The target is holo-[acyl-carrier-protein] synthase from Pseudomonadota, the enzyme that attaches a phosphopantetheine arm to acyl carrier protein. The site is mostly a face of β-strands, mixing hydrophobic side chains with serines and histidines, bordered by loops and the end of a helix.

Target sequence: MIYAIGHDIVENRRIEHMLSRYGNRSLSRILTPLELELLEKRSDKIKFVAKRFAAKEAFAKACGTGLREPVLLSNISILNDELGKPFFKLAKILDEWLLTRGILRCHLSLSDERSLSSAIVIFES

Starting minibinder, 64 residues: SEYARIARAQFKALRRRFGDRLSLEFDDKGRPVALKVDGREVVARGFSEEDLEILKEALEELSQ

Co-folded model of the target and the binder:
């Protein structure tokens, strides 16, 4: 059974503007330490960050809560499996919170174009 | 447009996930107003009216 679906599209230039105004330290407002490690290996850092921001926004939309405790950017990591497929790795508090809501599986799809990055998040029970 | 391309790409992924189980609800004027899975409306957030129109087109294109 599908519990909820969230969708978000982000302009890549929002990330560019954030970096221009606040510097690289602003990346930790969006990315977890695990994601910052992954970022080091990316040639297109803007799209990497924009896709993850869109994914976390779509996650919050699927929750119906917005970005508020325990649905925080710091509690959500997007990693890749051995085939390159993106998936969520969540802090324990957020995993447990989803279970109390009957959410058993989270699916993620990412896409990008020249100026836009997009995510769809699907919660199943 | 670029928006339509990225939205269509994402909605095709949604279609591949659910196949024929994914559908839309329409109003009296034939405009898409809600997303459905297995004939039931799902809570779907972040889908504008334009997004639902693009999804309608994506479903029609792939229904062969």

The binder's first helix lies across the strands, from the target's E113 and L116 to its I120 and I122. A binder loop, residues 42 to 47, makes backbone hydrogen bonds with target I5 and H7. All structures and changes in binding here come from computation, not experiment. Each variant is built on the running best, initially the starting design, and compared with it.

What does E2K/Q10M do to the binder?

Result: Predicted affinity is about the same. K2 removes a like charge near target E113 but gives up hydrogen bonds to the neighbouring loop. M10 loses glutamine's hydrogen bonds to target S109, S111 and S118, while still lying against them and reaching H7. Gains and losses may cancel.

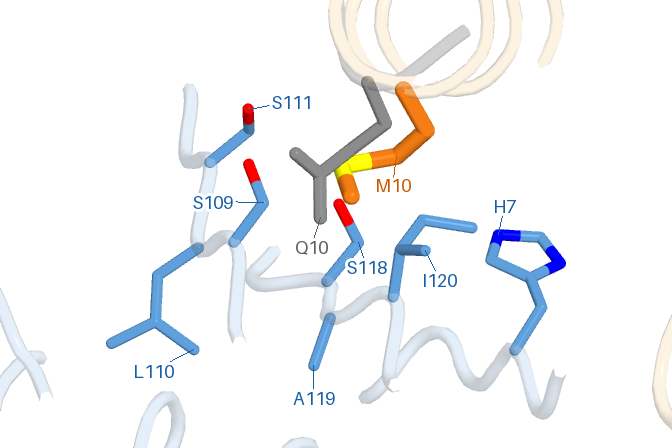
Q10M, with the old side chain gray, the new one orange, and target residues including H7, S109, S111 and S118 blue. Each close-up shows one of several predicted models, with close polar atoms joined by dashes; the text follows the consensus of the predictions, so the two can differ.

How does Y3M/R17I fare?

Result: It is predicted to bind far worse. M3 keeps contact with target I9 but not L116. I17 still touches target H107, but loses arginine's hydrogen bond there, its contact with I122 and its salt bridge to E124. Both smaller side chains cover less of the target, and either could be responsible.

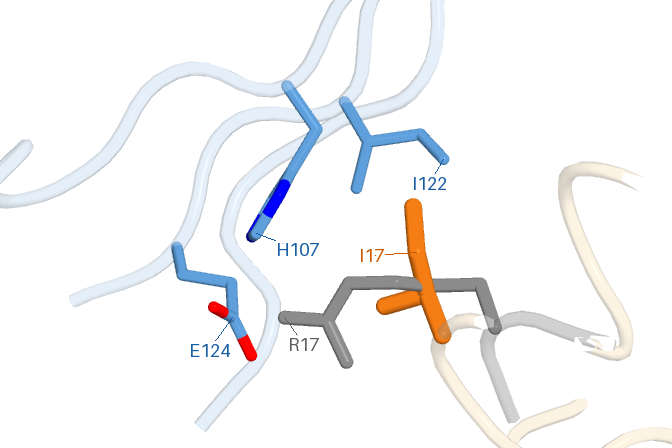
R17I beside target H107, I122 and E124.

What follows from I6L/L14K?

Result: The modelled interaction gets much weaker, and the binder cannot be placed reliably. The original I6 sits against target residues from S111 to S118, and L14 against I5, I120 and I122. A charge among those isoleucines is plausibly costly, though leucine's different branching at position 6 may also matter.

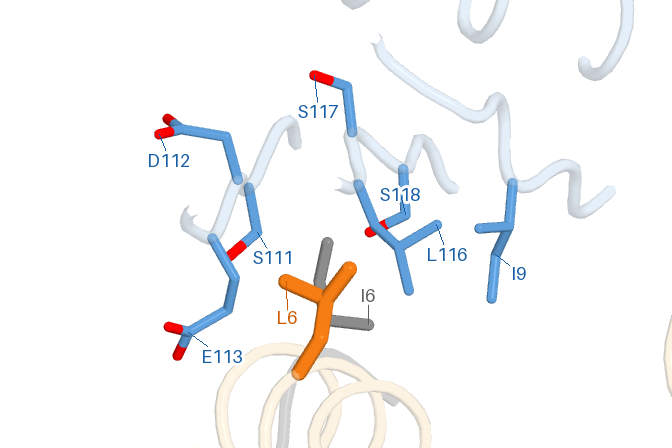
I6L with target S111, D112, E113 and L116.

What is the effect of L14F/R40Q?

Result: Predicted affinity is much lower. F14 meets the same target isoleucines as leucine, Q40 loses a faint contact with target M1, and the salt bridge from binder R17 to target E124 disappears. The larger ring may shift the helix, but the contacts do not clearly explain so large a drop.

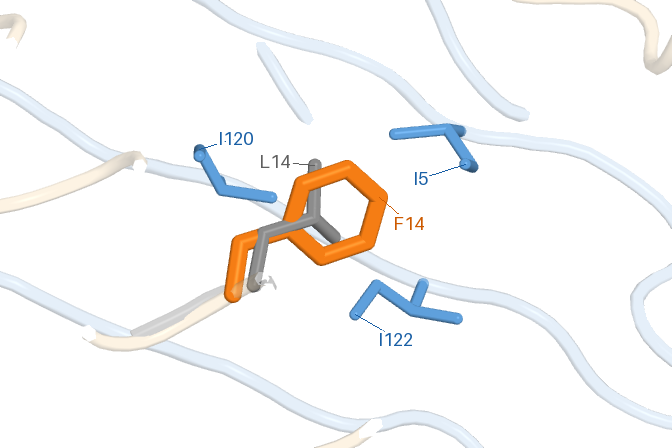
L14F among target I5, I120 and I122.

How does E2H/L35M compare with the running best?

Result: Predicted binding is essentially unchanged. H2 only grazes target E113, S115 and L116, shedding both glutamate's hydrogen bonds and its charge repulsion, perhaps an even trade. M35, on the binder's second strand, skims target I5 just as leucine does.

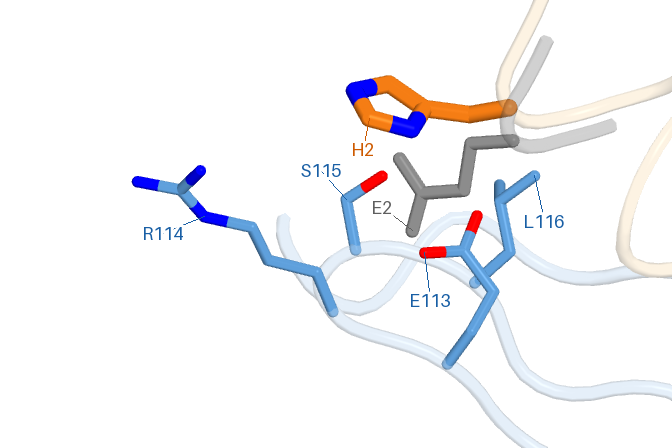
E2H at the target's E113, R114, S115 and L116.

What happens with L35M/R40H?

Result: The modelled interaction holds about level. M35 again brushes target I5, and H40 gives up arginine's marginal contact with target M1. Both positions appear peripheral enough to accept these particular side chains.

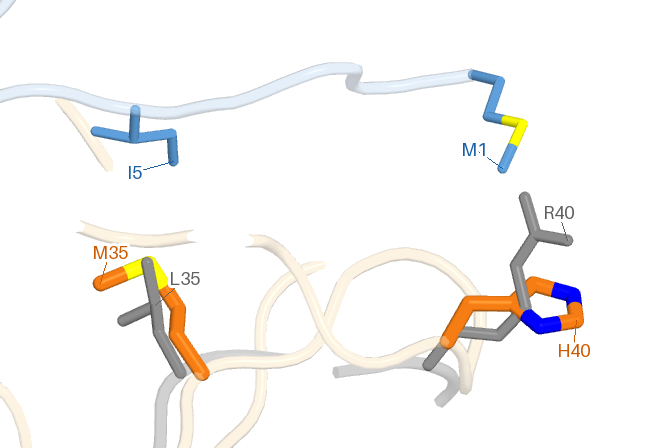
L35M and R40H with target M1 and I5.

What does E2V/V42P do?

Result: The pair is predicted to impair binding severely. V2 touches target E113 and L116 without glutamate's hydrogen bonds, and position 42 shifts from target I2 to I5. Binder D51 gains a hydrogen bond to target H7, but binder R17 loses its salt bridge and approaches the target's like-charged K85. Earlier variants tolerate losing the bonds at position 2, so proline distorting the loop is a reasonable, unproven explanation.

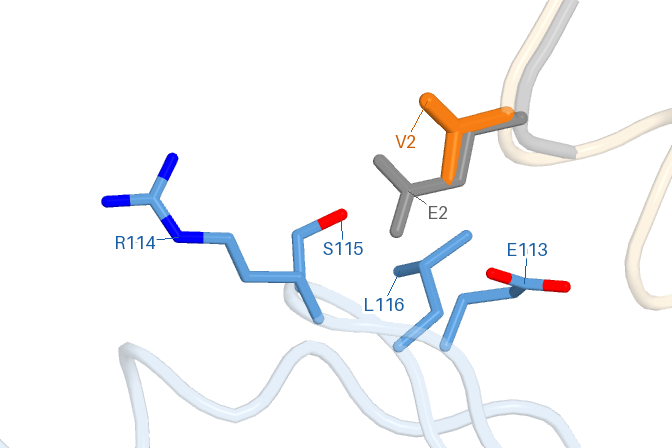
E2V next to target E113, R114, S115 and L116.

Where does Y3D/R45F leave the design?

Result: Predicted affinity is far lower, with no dependable model of the complex. Aspartate replaces a ring resting on the target's hydrophobic I9 and L116, probably a poor setting for a charge. Phenylalanine cannot supply arginine's hydrogen bond to the backbone of target K61. The two effects cannot be separated.

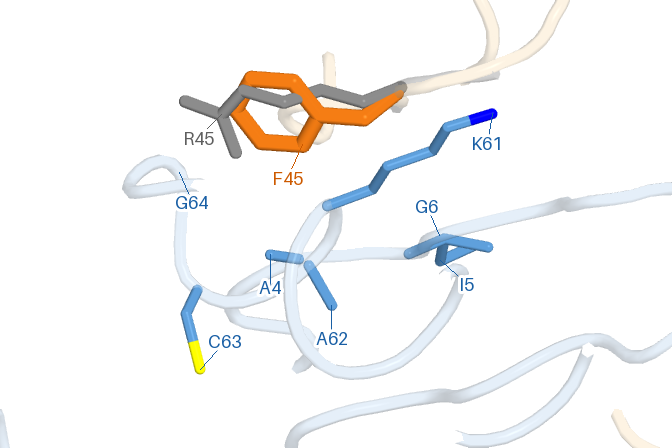
R45F near target K61, A62 and G64.

How does the binder respond to E2M/R40L?

Result: It is predicted to bind much worse. M2 stays against target E113, S115 and L116 without hydrogen bonding, and L40 makes no lasting contact. Binder Y3 loses touch with target L116, and binder R5 no longer nestles against E113. The start of the helix may be loosening, though these modest changes do not identify a cause.

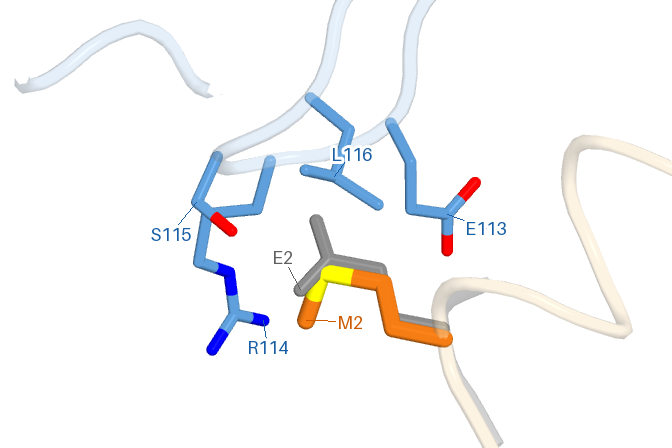
E2M alongside target E113, R114, S115 and L116.

What comes of I6L/G46L?

Result: The modelled interaction gets far weaker, and the binder's position becomes uncertain. In the running best, the backbone of G46 hydrogen bonds to target H7, and a side chain here could crowd that approach or change the loop's shape. I6L also appears in an earlier variant that cannot be placed, so it remains suspect too.

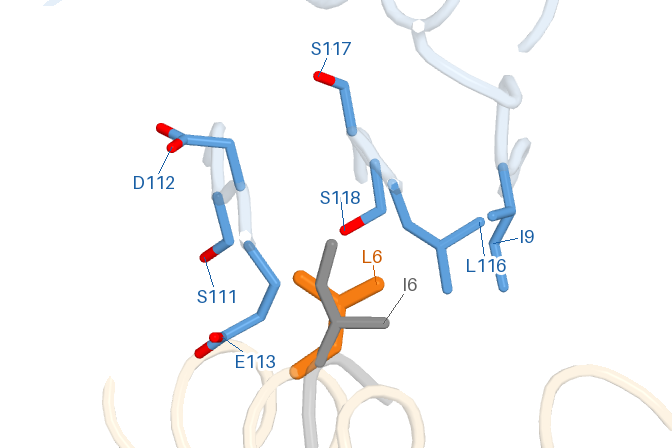
I6L with target I9, S111, E113, L116 and S118.

How does V37M/V42L perform?

Result: It is predicted to impair binding greatly. M37 newly reaches target I122, and L42 leaves target I2 for Y3, A4 and I5. Meanwhile, binder E2 loses a hydrogen bond to target L116, binder Y3 loses contact with that residue, and binder R17 loses its salt bridge. The added bulk may win local contacts by displacing the helix.

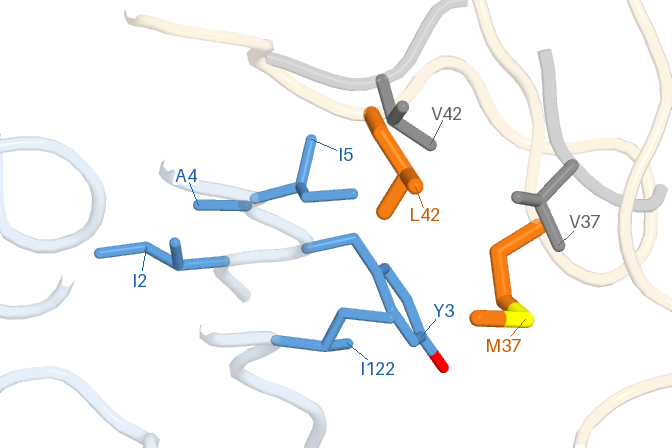
V42L and V37M with target I2, Y3, A4, I5 and I122.

What is the effect of I6V/R17F?

Result: Predicted affinity is higher. The smaller V6 keeps target S111, D112, E113 and L116 while releasing S117 and S118. F17 lies against target H107 and I122 without arginine's hydrogen bond or salt bridge, and neighbouring binder F18 gains target I5. A flat ring may suit this histidine and isoleucine surface, spanning it as I17 does not, while valine may let the helix settle. Neither substitution is tested alone, and both carry forward in the new running best.

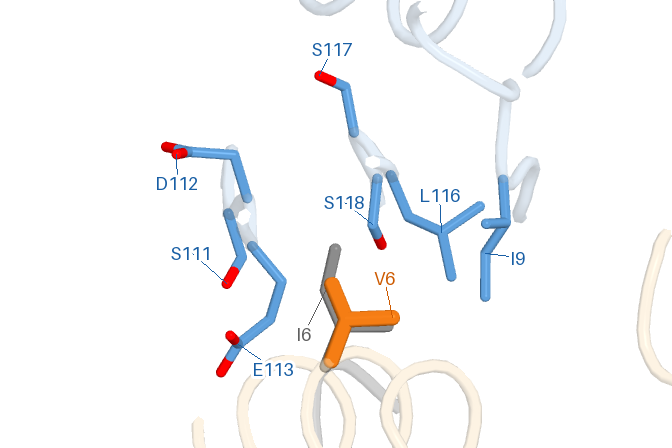
I6V beside target S111, D112, E113, L116, S117 and S118.

What happens with Q10L/L35K?

Result: This variant is predicted to bind much worse. L10 rests among the target's serines without glutamine's hydrogen bonds, K35 loses a slight contact with target I5, and binder V6 leaves target L116. Since the M10 variant tolerates losing those bonds, leucine's branched shape or the new charge at position 35 seems a likelier cause.

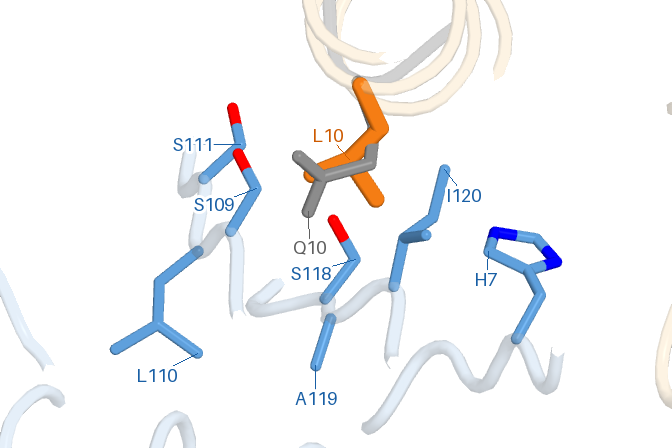
Q10L among target S109, S111, S118 and I120.

How does V43K/R45Y fare?

Result: The modelled interaction gets stronger. K43 retains contact with target A4 and the backbone hydrogen bond to I5. Y45 keeps the backbone bonds to target I5 and H7 and stays against K61 and G64, though arginine's bonds to the backbone of K61 and A62 are gone. Removing a positive charge beside K61 might help, but the contacts offer no clear explanation. This variant becomes the running best, keeping I6V/R17F.

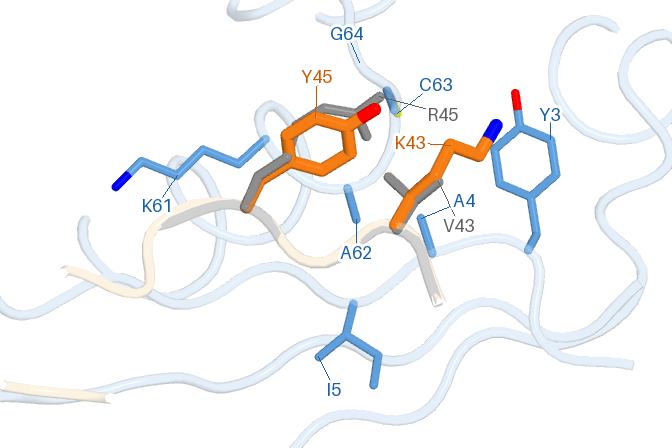
R45Y and V43K with target A4, I5, K61 and G64.

What does Q10D/E49P do?

Result: Predicted affinity hardly moves, and the running best stands. D10 hydrogen bonds to target H7, S111 and S118, apparently replacing one polar network with a comparable one. Position 49, in the binder's second helix, has no consistent target contact before or after.

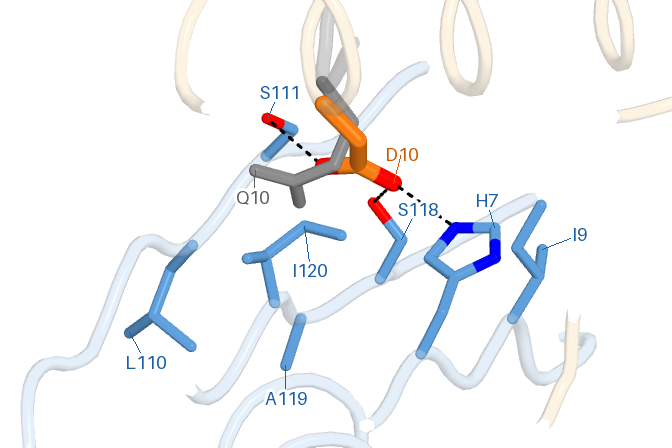
Q10D near target H7, S111, S118 and I120.

What follows from K43V/Y45F?

Result: The pair is predicted to impair binding sharply. Both positions keep their backbone hydrogen bonds, and F45 still meets target K61 and G64. However, V43 loses target A4, and binder V6 loses target S111 and D112. Lysine, the tyrosine hydroxyl or both seem to matter, although neither side chain makes a modelled hydrogen bond to the target that would explain why.

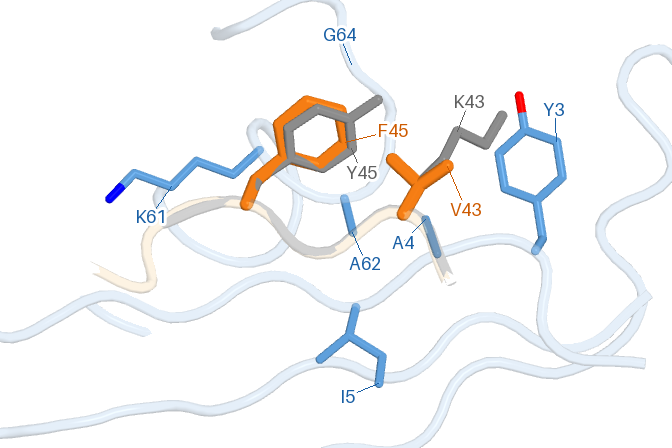
Y45F and K43V with target A4, I5, K61 and G64.

The best design overall carries I6V/R17F/V43K/R45Y and is predicted to bind far better than the start, with a confidently modelled interface.

Final sequence: SEYARVARAQFKALRRFFGDRLSLEFDDKGRPVALKVDGREVKAYGFSEEDLEILKEALEELSQ

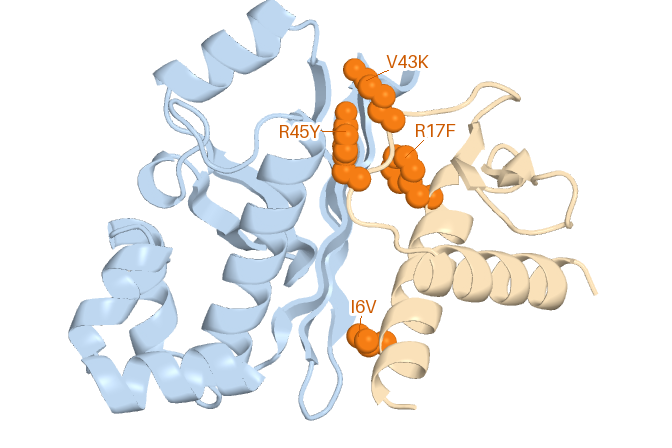
The whole final complex, with the target pale blue, the binder pale orange and the side chains that differ from the start as orange spheres.

For this target, the predictions favor a largely hydrophobic helix face. Binder Y3 covers target I9 and L116, while F11, L14, F17 and F18 cover the surface around target I120 and I122. The preferred combination has a compact valine at position 6 and an aromatic ring at 17, where a salt bridge is dispensable. Glutamine at position 10 suits the target's serines, though variants with aspartate or methionine hold level. At position 2, variants with glutamate, lysine or histidine fare alike.

The other anchor is the binder loop, whose positions 43, 45 and 46 use backbone hydrogen bonds to hold target I5 and H7. Here the predictions favor K43 together with Y45, keeping V42 and G46.

They disfavor variants that put charge at position 3 or 14, shrink 3 and 17, add bulk at 14, 37, 42 or 46, or place proline at 42. Variants with valine or methionine at 2, leucine at 6 or 10, lysine at 35, glutamine or leucine at 40, or phenylalanine at 45 also have much lower predicted affinity. Because every variant pairs two substitutions, each of these warnings is an inference from a combination.